Minibinder variants against a Leptolyngbya DNA mismatch repair protein

The target is a DNA mismatch repair protein from Leptolyngbya sp. Heron Island J, or possibly one domain of it.

Target sequence: MFSEEIQPYPKWRPQQSIRAVAIGIAVAEDKLLVMPVYDDQNMLKGWRPPGGGIEFGETANEALVREFYEEFGLVVSTNGDPQFLENIYEHEGHAGHEIVIAYRLQITPELASVTALMEGGSQYEIDWQPMSEILISGMLFPVGLANVINEGKLG

Starting binder: MPMSPEEKRRRRERIVEWIMENMSRDQILLFAEVLEKRARKKAKETGNEELLRRFEEIVREIAKVVEGGGDKEKLRELLRRLLKLADEMR

Backbone model:
């Protein structure tokens, strides 16, 4: 009989296709809302903002609203125009390719301690990372996002 | 610890007030329509057509209030109902 256990993040591989994804840039008290990215040995590679794939028939805005509500029970709205990033990367020896649409999000600061509830009943780790640290860390994904934020291009 | 029914209600009230203060009419309708689309997907998966019908009715009413230049108190009530229904869907 199995006891309750803390489960590592599932191993994952990039699809061999170009994905369209939307990510949300939520800031509260000079911290950025992010989720950890782990390698196959459960070692931290870095951080990424929450978001997900844009479904057929969905705008990026709609995808973010859906993802934030489904994952966190949070209502969000987008601020300003999105920024676009091309994310060509490797994870565990496998190539990935995403067209990333990033929006600055409007979210109440009072929800800074967010608890996630995901499809299938799994909880995902969430953290608020200080902007002053994460933007210079080299550990914010996708590559290029930190520069976009530092240049004031989101929202 | 799972949120109690009273904690969920208070959270919904805070969310409704945030929506009223921070979202445009178009953003409110977009949010409502996203939830309706999700309910439609769930109905196809589970057969729960009554849940979908309830979402469709609420979203239609929200659209009317948003289009009509809107009774704020009616919009608050519709948003309360929408969020309560969304909690049931989750």

All structures and outcomes here are computed predictions, and none has been measured.

Given F31L/L35K/K37R, predicted binding drops sharply from that of the starting design, which remains the incumbent. Originally, binder Phe31 and Leu35 meet target Tyr69, with Phe31 also touching Val65 and Val75, while binder Lys37 pairs with target Glu62 and hydrogen-bonds to the Gly57 backbone. The variant has no reliable placement. A charge at position 35 may suit the aromatic surface poorly, but the replacements cannot be separated.

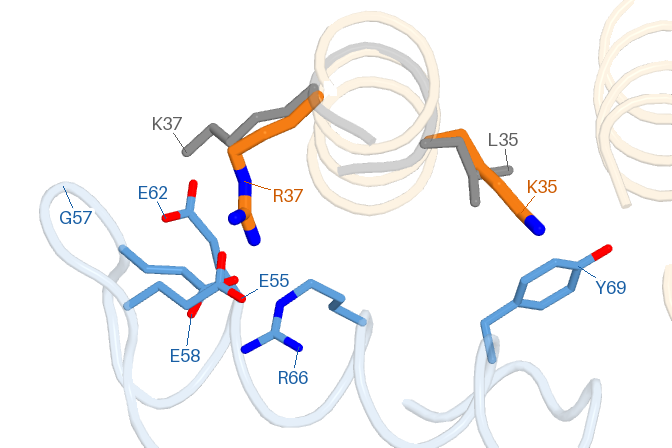
K37R and L35K on the earlier pose near target Glu62 and Tyr69, with old side chains gray, new ones orange and target residues blue. Here and below, any dashes link polar atoms that lie close in one sampled model; only those that persist from model to model count as bonds in the text.

As far as predicted binding goes, K41R/L82F/R90I is strongly detrimental. In the incumbent, binder Lys41 forms a salt bridge with target Glu55, binder Arg90 rests on target Tyr69, and binder Leu82 has no lasting target contact. The variant cannot be placed with confidence, and the cause is unclear.

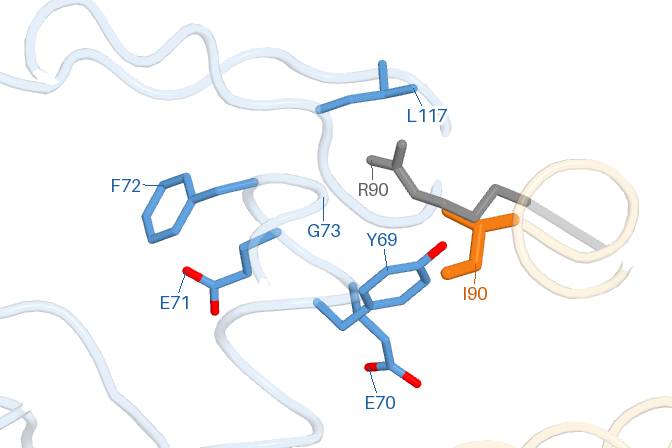
R90I laid onto the earlier pose, near target Tyr69 and Glu70.

The P2R/R38L/R90Y form is predicted to grip the target more tightly and becomes the incumbent. Binder position 38, in helix 2, trades a salt bridge with target Glu70 for packing against Arg66 and Glu70, and binder Lys41 takes up the pairing with Glu70. Binder Tyr90 only grazes target Tyr69, and position 2 has no steady contact before or after. Leucine may suit the nonpolar stems of the charged target side chains, but no single replacement can be credited.

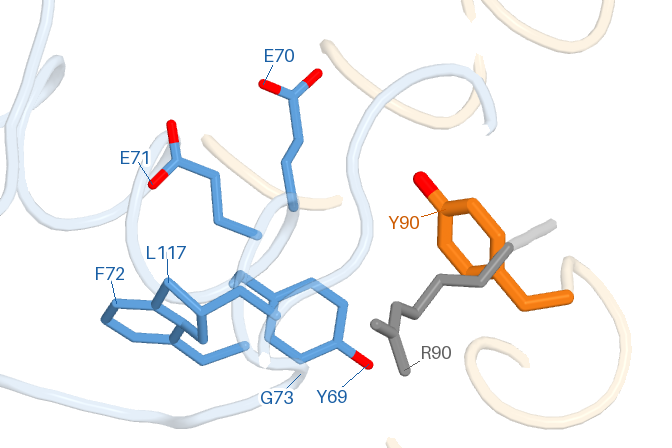
R90Y near target Tyr69, Glu70 and Phe72.

With F31L alone, predicted binding stays about level, and the incumbent stands. Binder Leu31 meets target Val75 as the phenylalanine does, so a ring seems unnecessary here. This hints that the first variant's loss involves its other replacements, although the background differs.

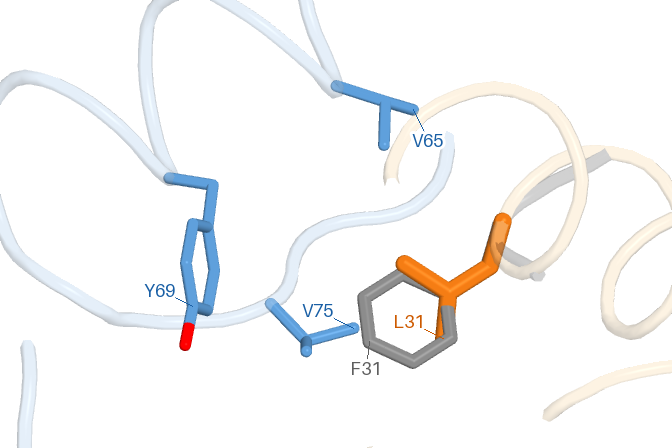
F31L beside target Val65, Tyr69 and Val75.

For modelled binding, L35A is highly detrimental and is not kept. Binder Leu35, in helix 2, lies against target Tyr69, and with alanine no dependable complex emerges. A methyl group is probably too short to cover the ring.

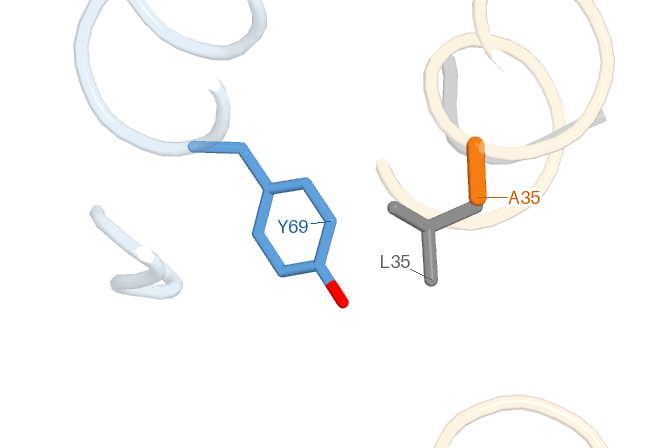
L35A opposite target Tyr69.

The W18S form is expected to grip less tightly than the incumbent. Binder Trp18, in helix 1, spreads over target Gln106 through Pro109 and hydrogen-bonds to the Ile107 backbone. Serine offers only a hydrogen bond to target Glu110, which also loses its salt bridge with binder Arg14. A small polar group apparently cannot stand in for the broad indole.

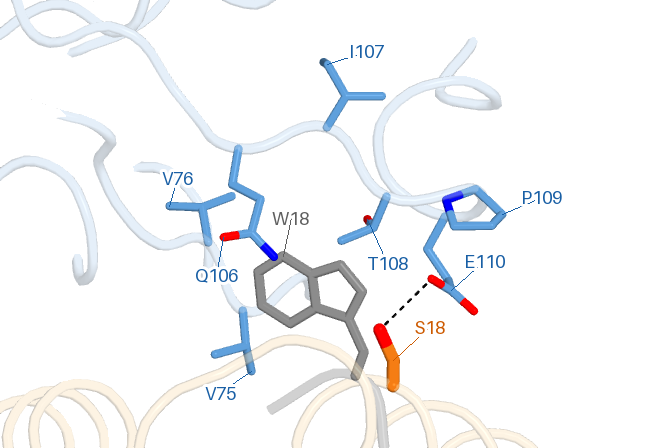
W18S beside target Gln106 through Glu110.

Predicted binding falls steeply with M23L/L30A/L35Y, so the incumbent stays. Beforehand, binder Met23 touches target Ser77, binder Leu30 covers target Asn61, Glu62 and Val65, and binder Leu35 meets target Tyr69. The variant has no trustworthy pose. Lost surface at position 30 and crowding at 35 are both plausible causes.

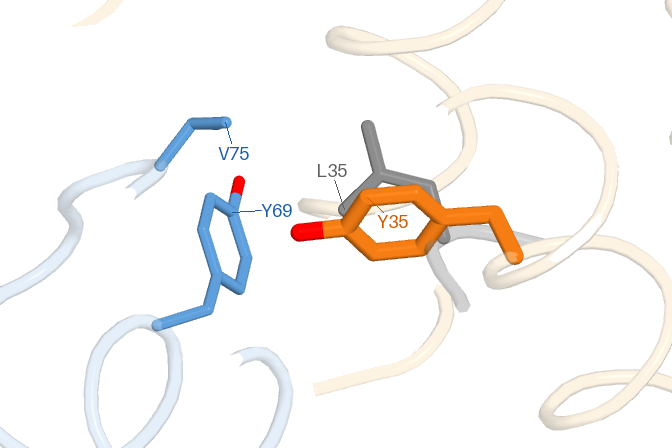
L35Y near target Tyr69 and Val75.

In the prediction, R14D/L30G/F31R is severely detrimental and is set aside. It puts an acid where binder Arg14 pairs with target Glu110, removes the Leu30 side chain, and brings a charge to the contact with target Val75. No convincing complex results. Any of these could be responsible, and glycine may also loosen helix 2.

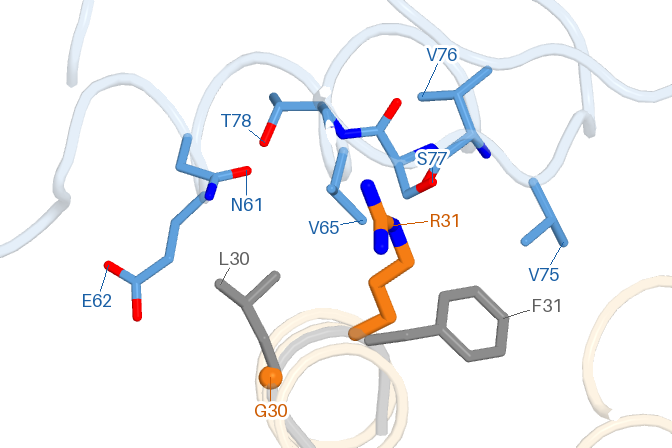
F31R and L30G on the earlier pose, near target Glu62, Val65 and Val75.

The L30Y/A86G/D87E form has a weaker predicted grip and is not carried forward. Binder Tyr30 gains hydrogen bonds to target Thr59, Asn61 and the Glu62 backbone but gives up leucine's contact with Val65, while binder Gly86 and Glu87 only brush target Tyr69. Binder Gln27 also loses its hydrogen bond to the target Thr78 backbone. The new bonds may not repay these losses, though the tyrosine's share is unknown.

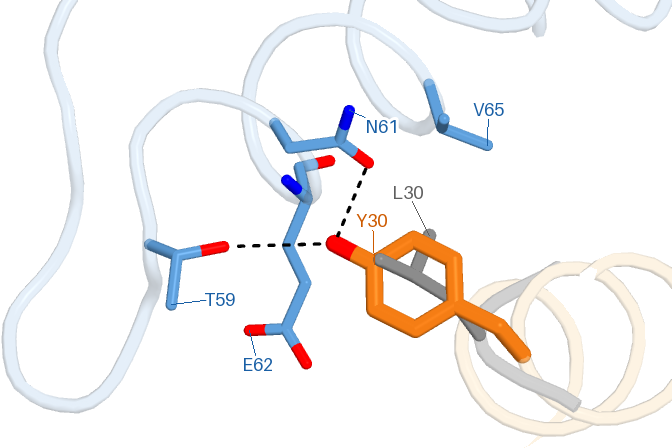
L30Y among target Thr59, Asn61, Glu62 and Val65.

Given A86L, computed binding drops far below the incumbent's. Binder Ala86, in helix 4, just reaches target Tyr69, and the leucine variant finds no reliable position. There may be too little room for a larger side chain, either against the target or between the binder's own helices.

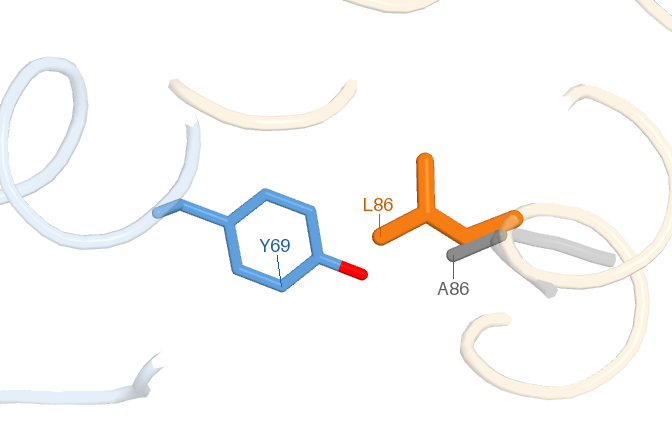
A86L laid onto the earlier pose, beside target Tyr69.

For predicted binding, F31H/L38E/Y90F is very detrimental, and the incumbent holds. The binder leaves the surface around target Arg66, Tyr69, Glu70 and Val75, and its His31, Glu38 and Phe90 instead meet target Met139, Ser132 and Ile136, respectively. A more polar position 31, or repulsion between binder Glu38 and target Glu70, could disfavor the original site.

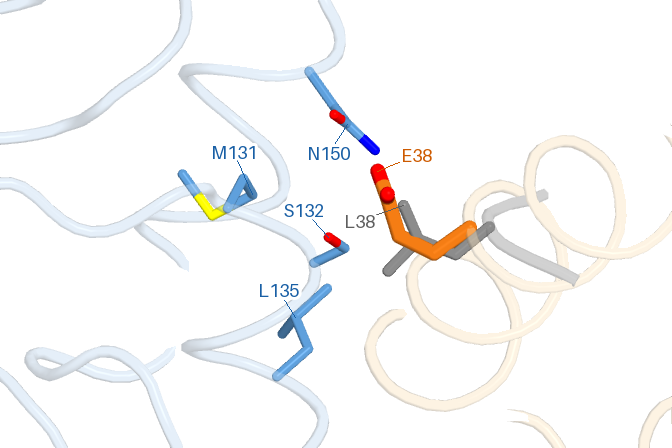
L38E near target Ser132 and Leu135, with the old binder laid onto the new pose.

The R11Q form is predicted to grip far more tightly and takes over as incumbent. In helix 1, binder Gln11 lies against target Glu110, just as the arginine does. Elsewhere, binder Met23 regains target Val75, and binder Lys37 pairs with target Glu55 while approaching the like-charged Arg66. These modest shifts do not explain so large a gain.

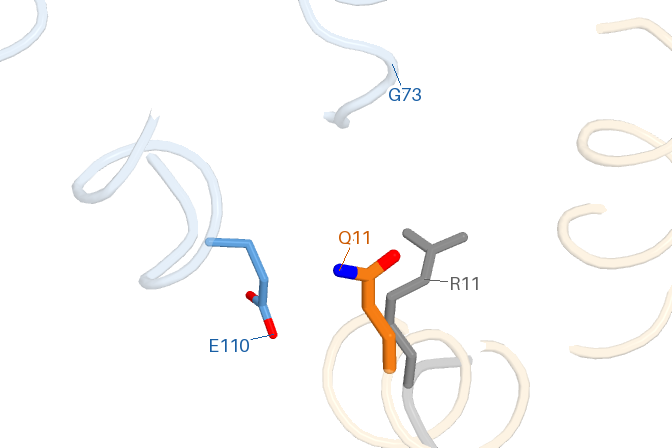
R11Q near target Gly73 and Glu110.

With L35F/K37N/K41E, expected binding plunges, and the incumbent is retained. The variant, which has no credible placement, enlarges the binder side chain facing target Tyr69, removes binder Lys37's salt bridges to target Glu55 and Glu58, and puts an acid near target Glu70. Both shape and charge may contribute.

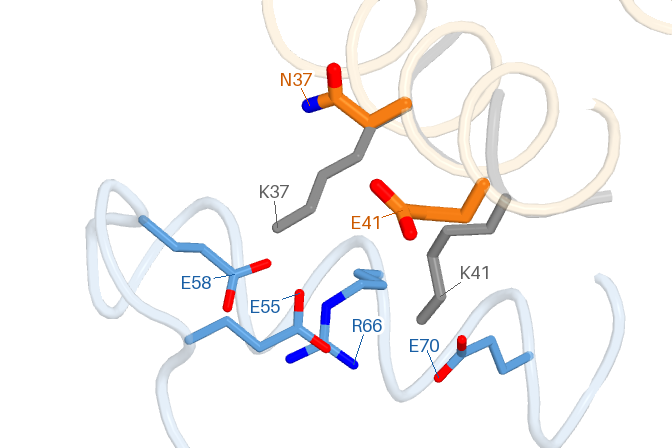
K37N and K41E on the earlier pose, near target Glu55, Glu58 and Glu70.

As far as modelled binding goes, I19M is roughly neutral and is not adopted. Either side chain reaches target Val75 from helix 1, which suggests some freedom in nonpolar shape. Binder Lys37 switches from target Glu55 and Glu58 to Glu62, so its exact partner seems to matter little.

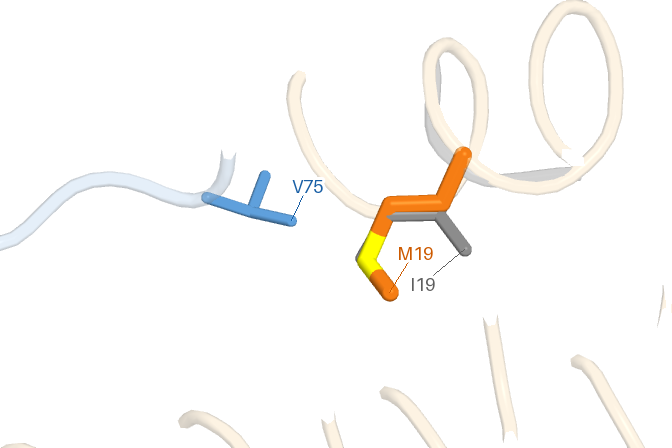
I19M beside target Val75.

The L30D form is predicted to grip much less tightly than the incumbent. Binder Leu30's packing against target Asn61, Glu62 and Val65 gives way to no well-defined complex. Aspartate is shorter and would place a negative charge beside Glu62, probably a poor match on both counts.

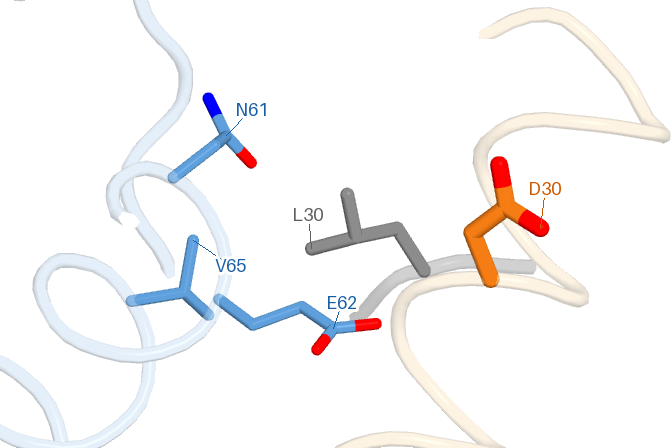
L30D facing target Asn61, Glu62 and Val65.

Given M1L, predicted binding stays essentially level, leaving the incumbent in place. Binder Met1 only skims target Glu4, and leucine makes no lasting contact, so this terminal position appears to contribute little.

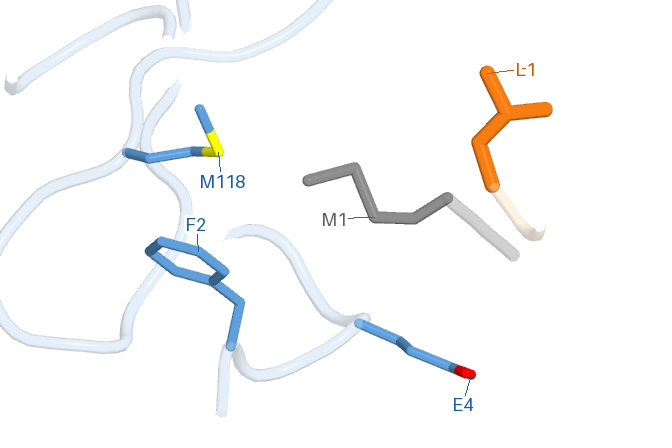
M1L near target Phe2 and Glu4.

For computed binding, F31D is heavily detrimental and is discarded. Binder Phe31 sits against target Tyr69 and Val75, whereas with aspartate the binder relocates, and Asp31 only glances off target Leu135 and Ala146. Since leucine is tolerated here, the likely problem is burying a charge on a nonpolar patch.

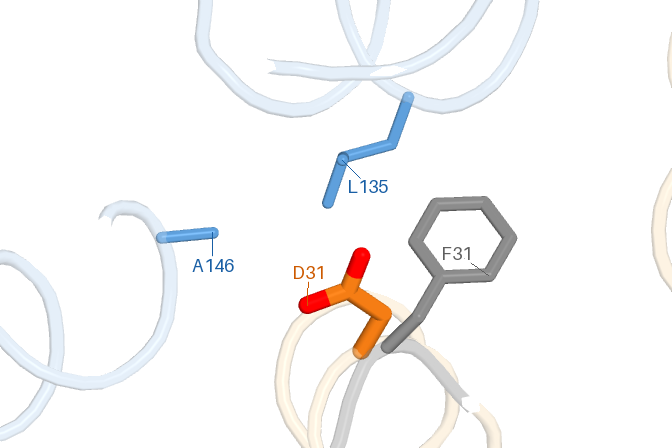
F31D near target Leu135 and Ala146, with the old binder laid onto the new pose.

The W18T form has a far weaker predicted grip, so the incumbent remains. Binder Thr18 touches target Thr108 and hydrogen-bonds to Glu110, but lacks tryptophan's contacts with Val75, Gln106 and Ile107, including the backbone hydrogen bond. Binder Gln11 and Arg14 also lose target Glu110. As with serine, a small side chain seems to leave too much of this loop uncovered.

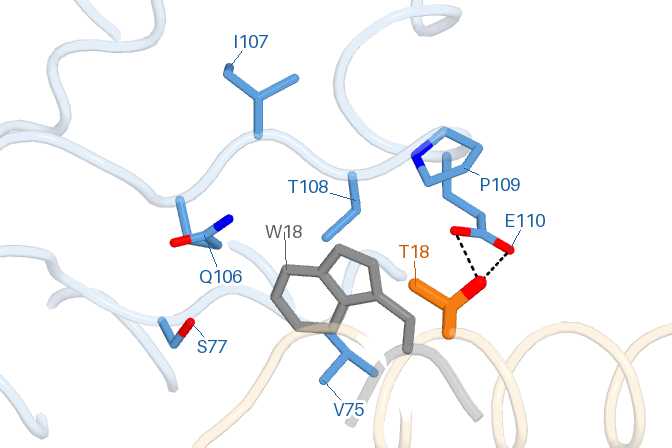
W18T beside target Val75 and Gln106 through Glu110.

The best design carries P2R/R11Q/R38L/R90Y. It is predicted to bind far better than the start, with a confidently modelled interface.

Final binder: MRMSPEEKRRQRERIVEWIMENMSRDQILLFAEVLEKLARKKAKETGNEELLRRFEEIVREIAKVVEGGGDKEKLRELLRRLLKLADEMY

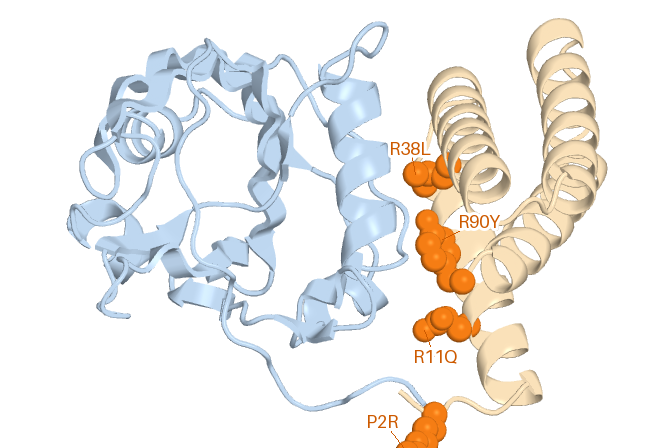
The final complex, with the target pale blue, the binder pale orange and side chains that differ from the start as orange spheres.

The predictions favor a nonpolar binder face over target Val65, Tyr69 and Val75: leucine at 30 and 35, phenylalanine or leucine at 31, and isoleucine or methionine at 19. They also favor a broad tryptophan at 18, covering target Gln106 through Thr108 and hydrogen-bonding to the backbone. At the edge, glutamine is preferred to arginine at 11. Binder Leu38 against target Arg66 and Glu70 is supported only as part of a combination, as are basic residues at 14 and 37 facing target glutamates.

The predictions disfavor acids at binder positions 30 and 31, small polar residues at 18, alanine at 35 and leucine at 86. Lysine and aromatic residues at 35 also warrant caution, though they appear only alongside other replacements.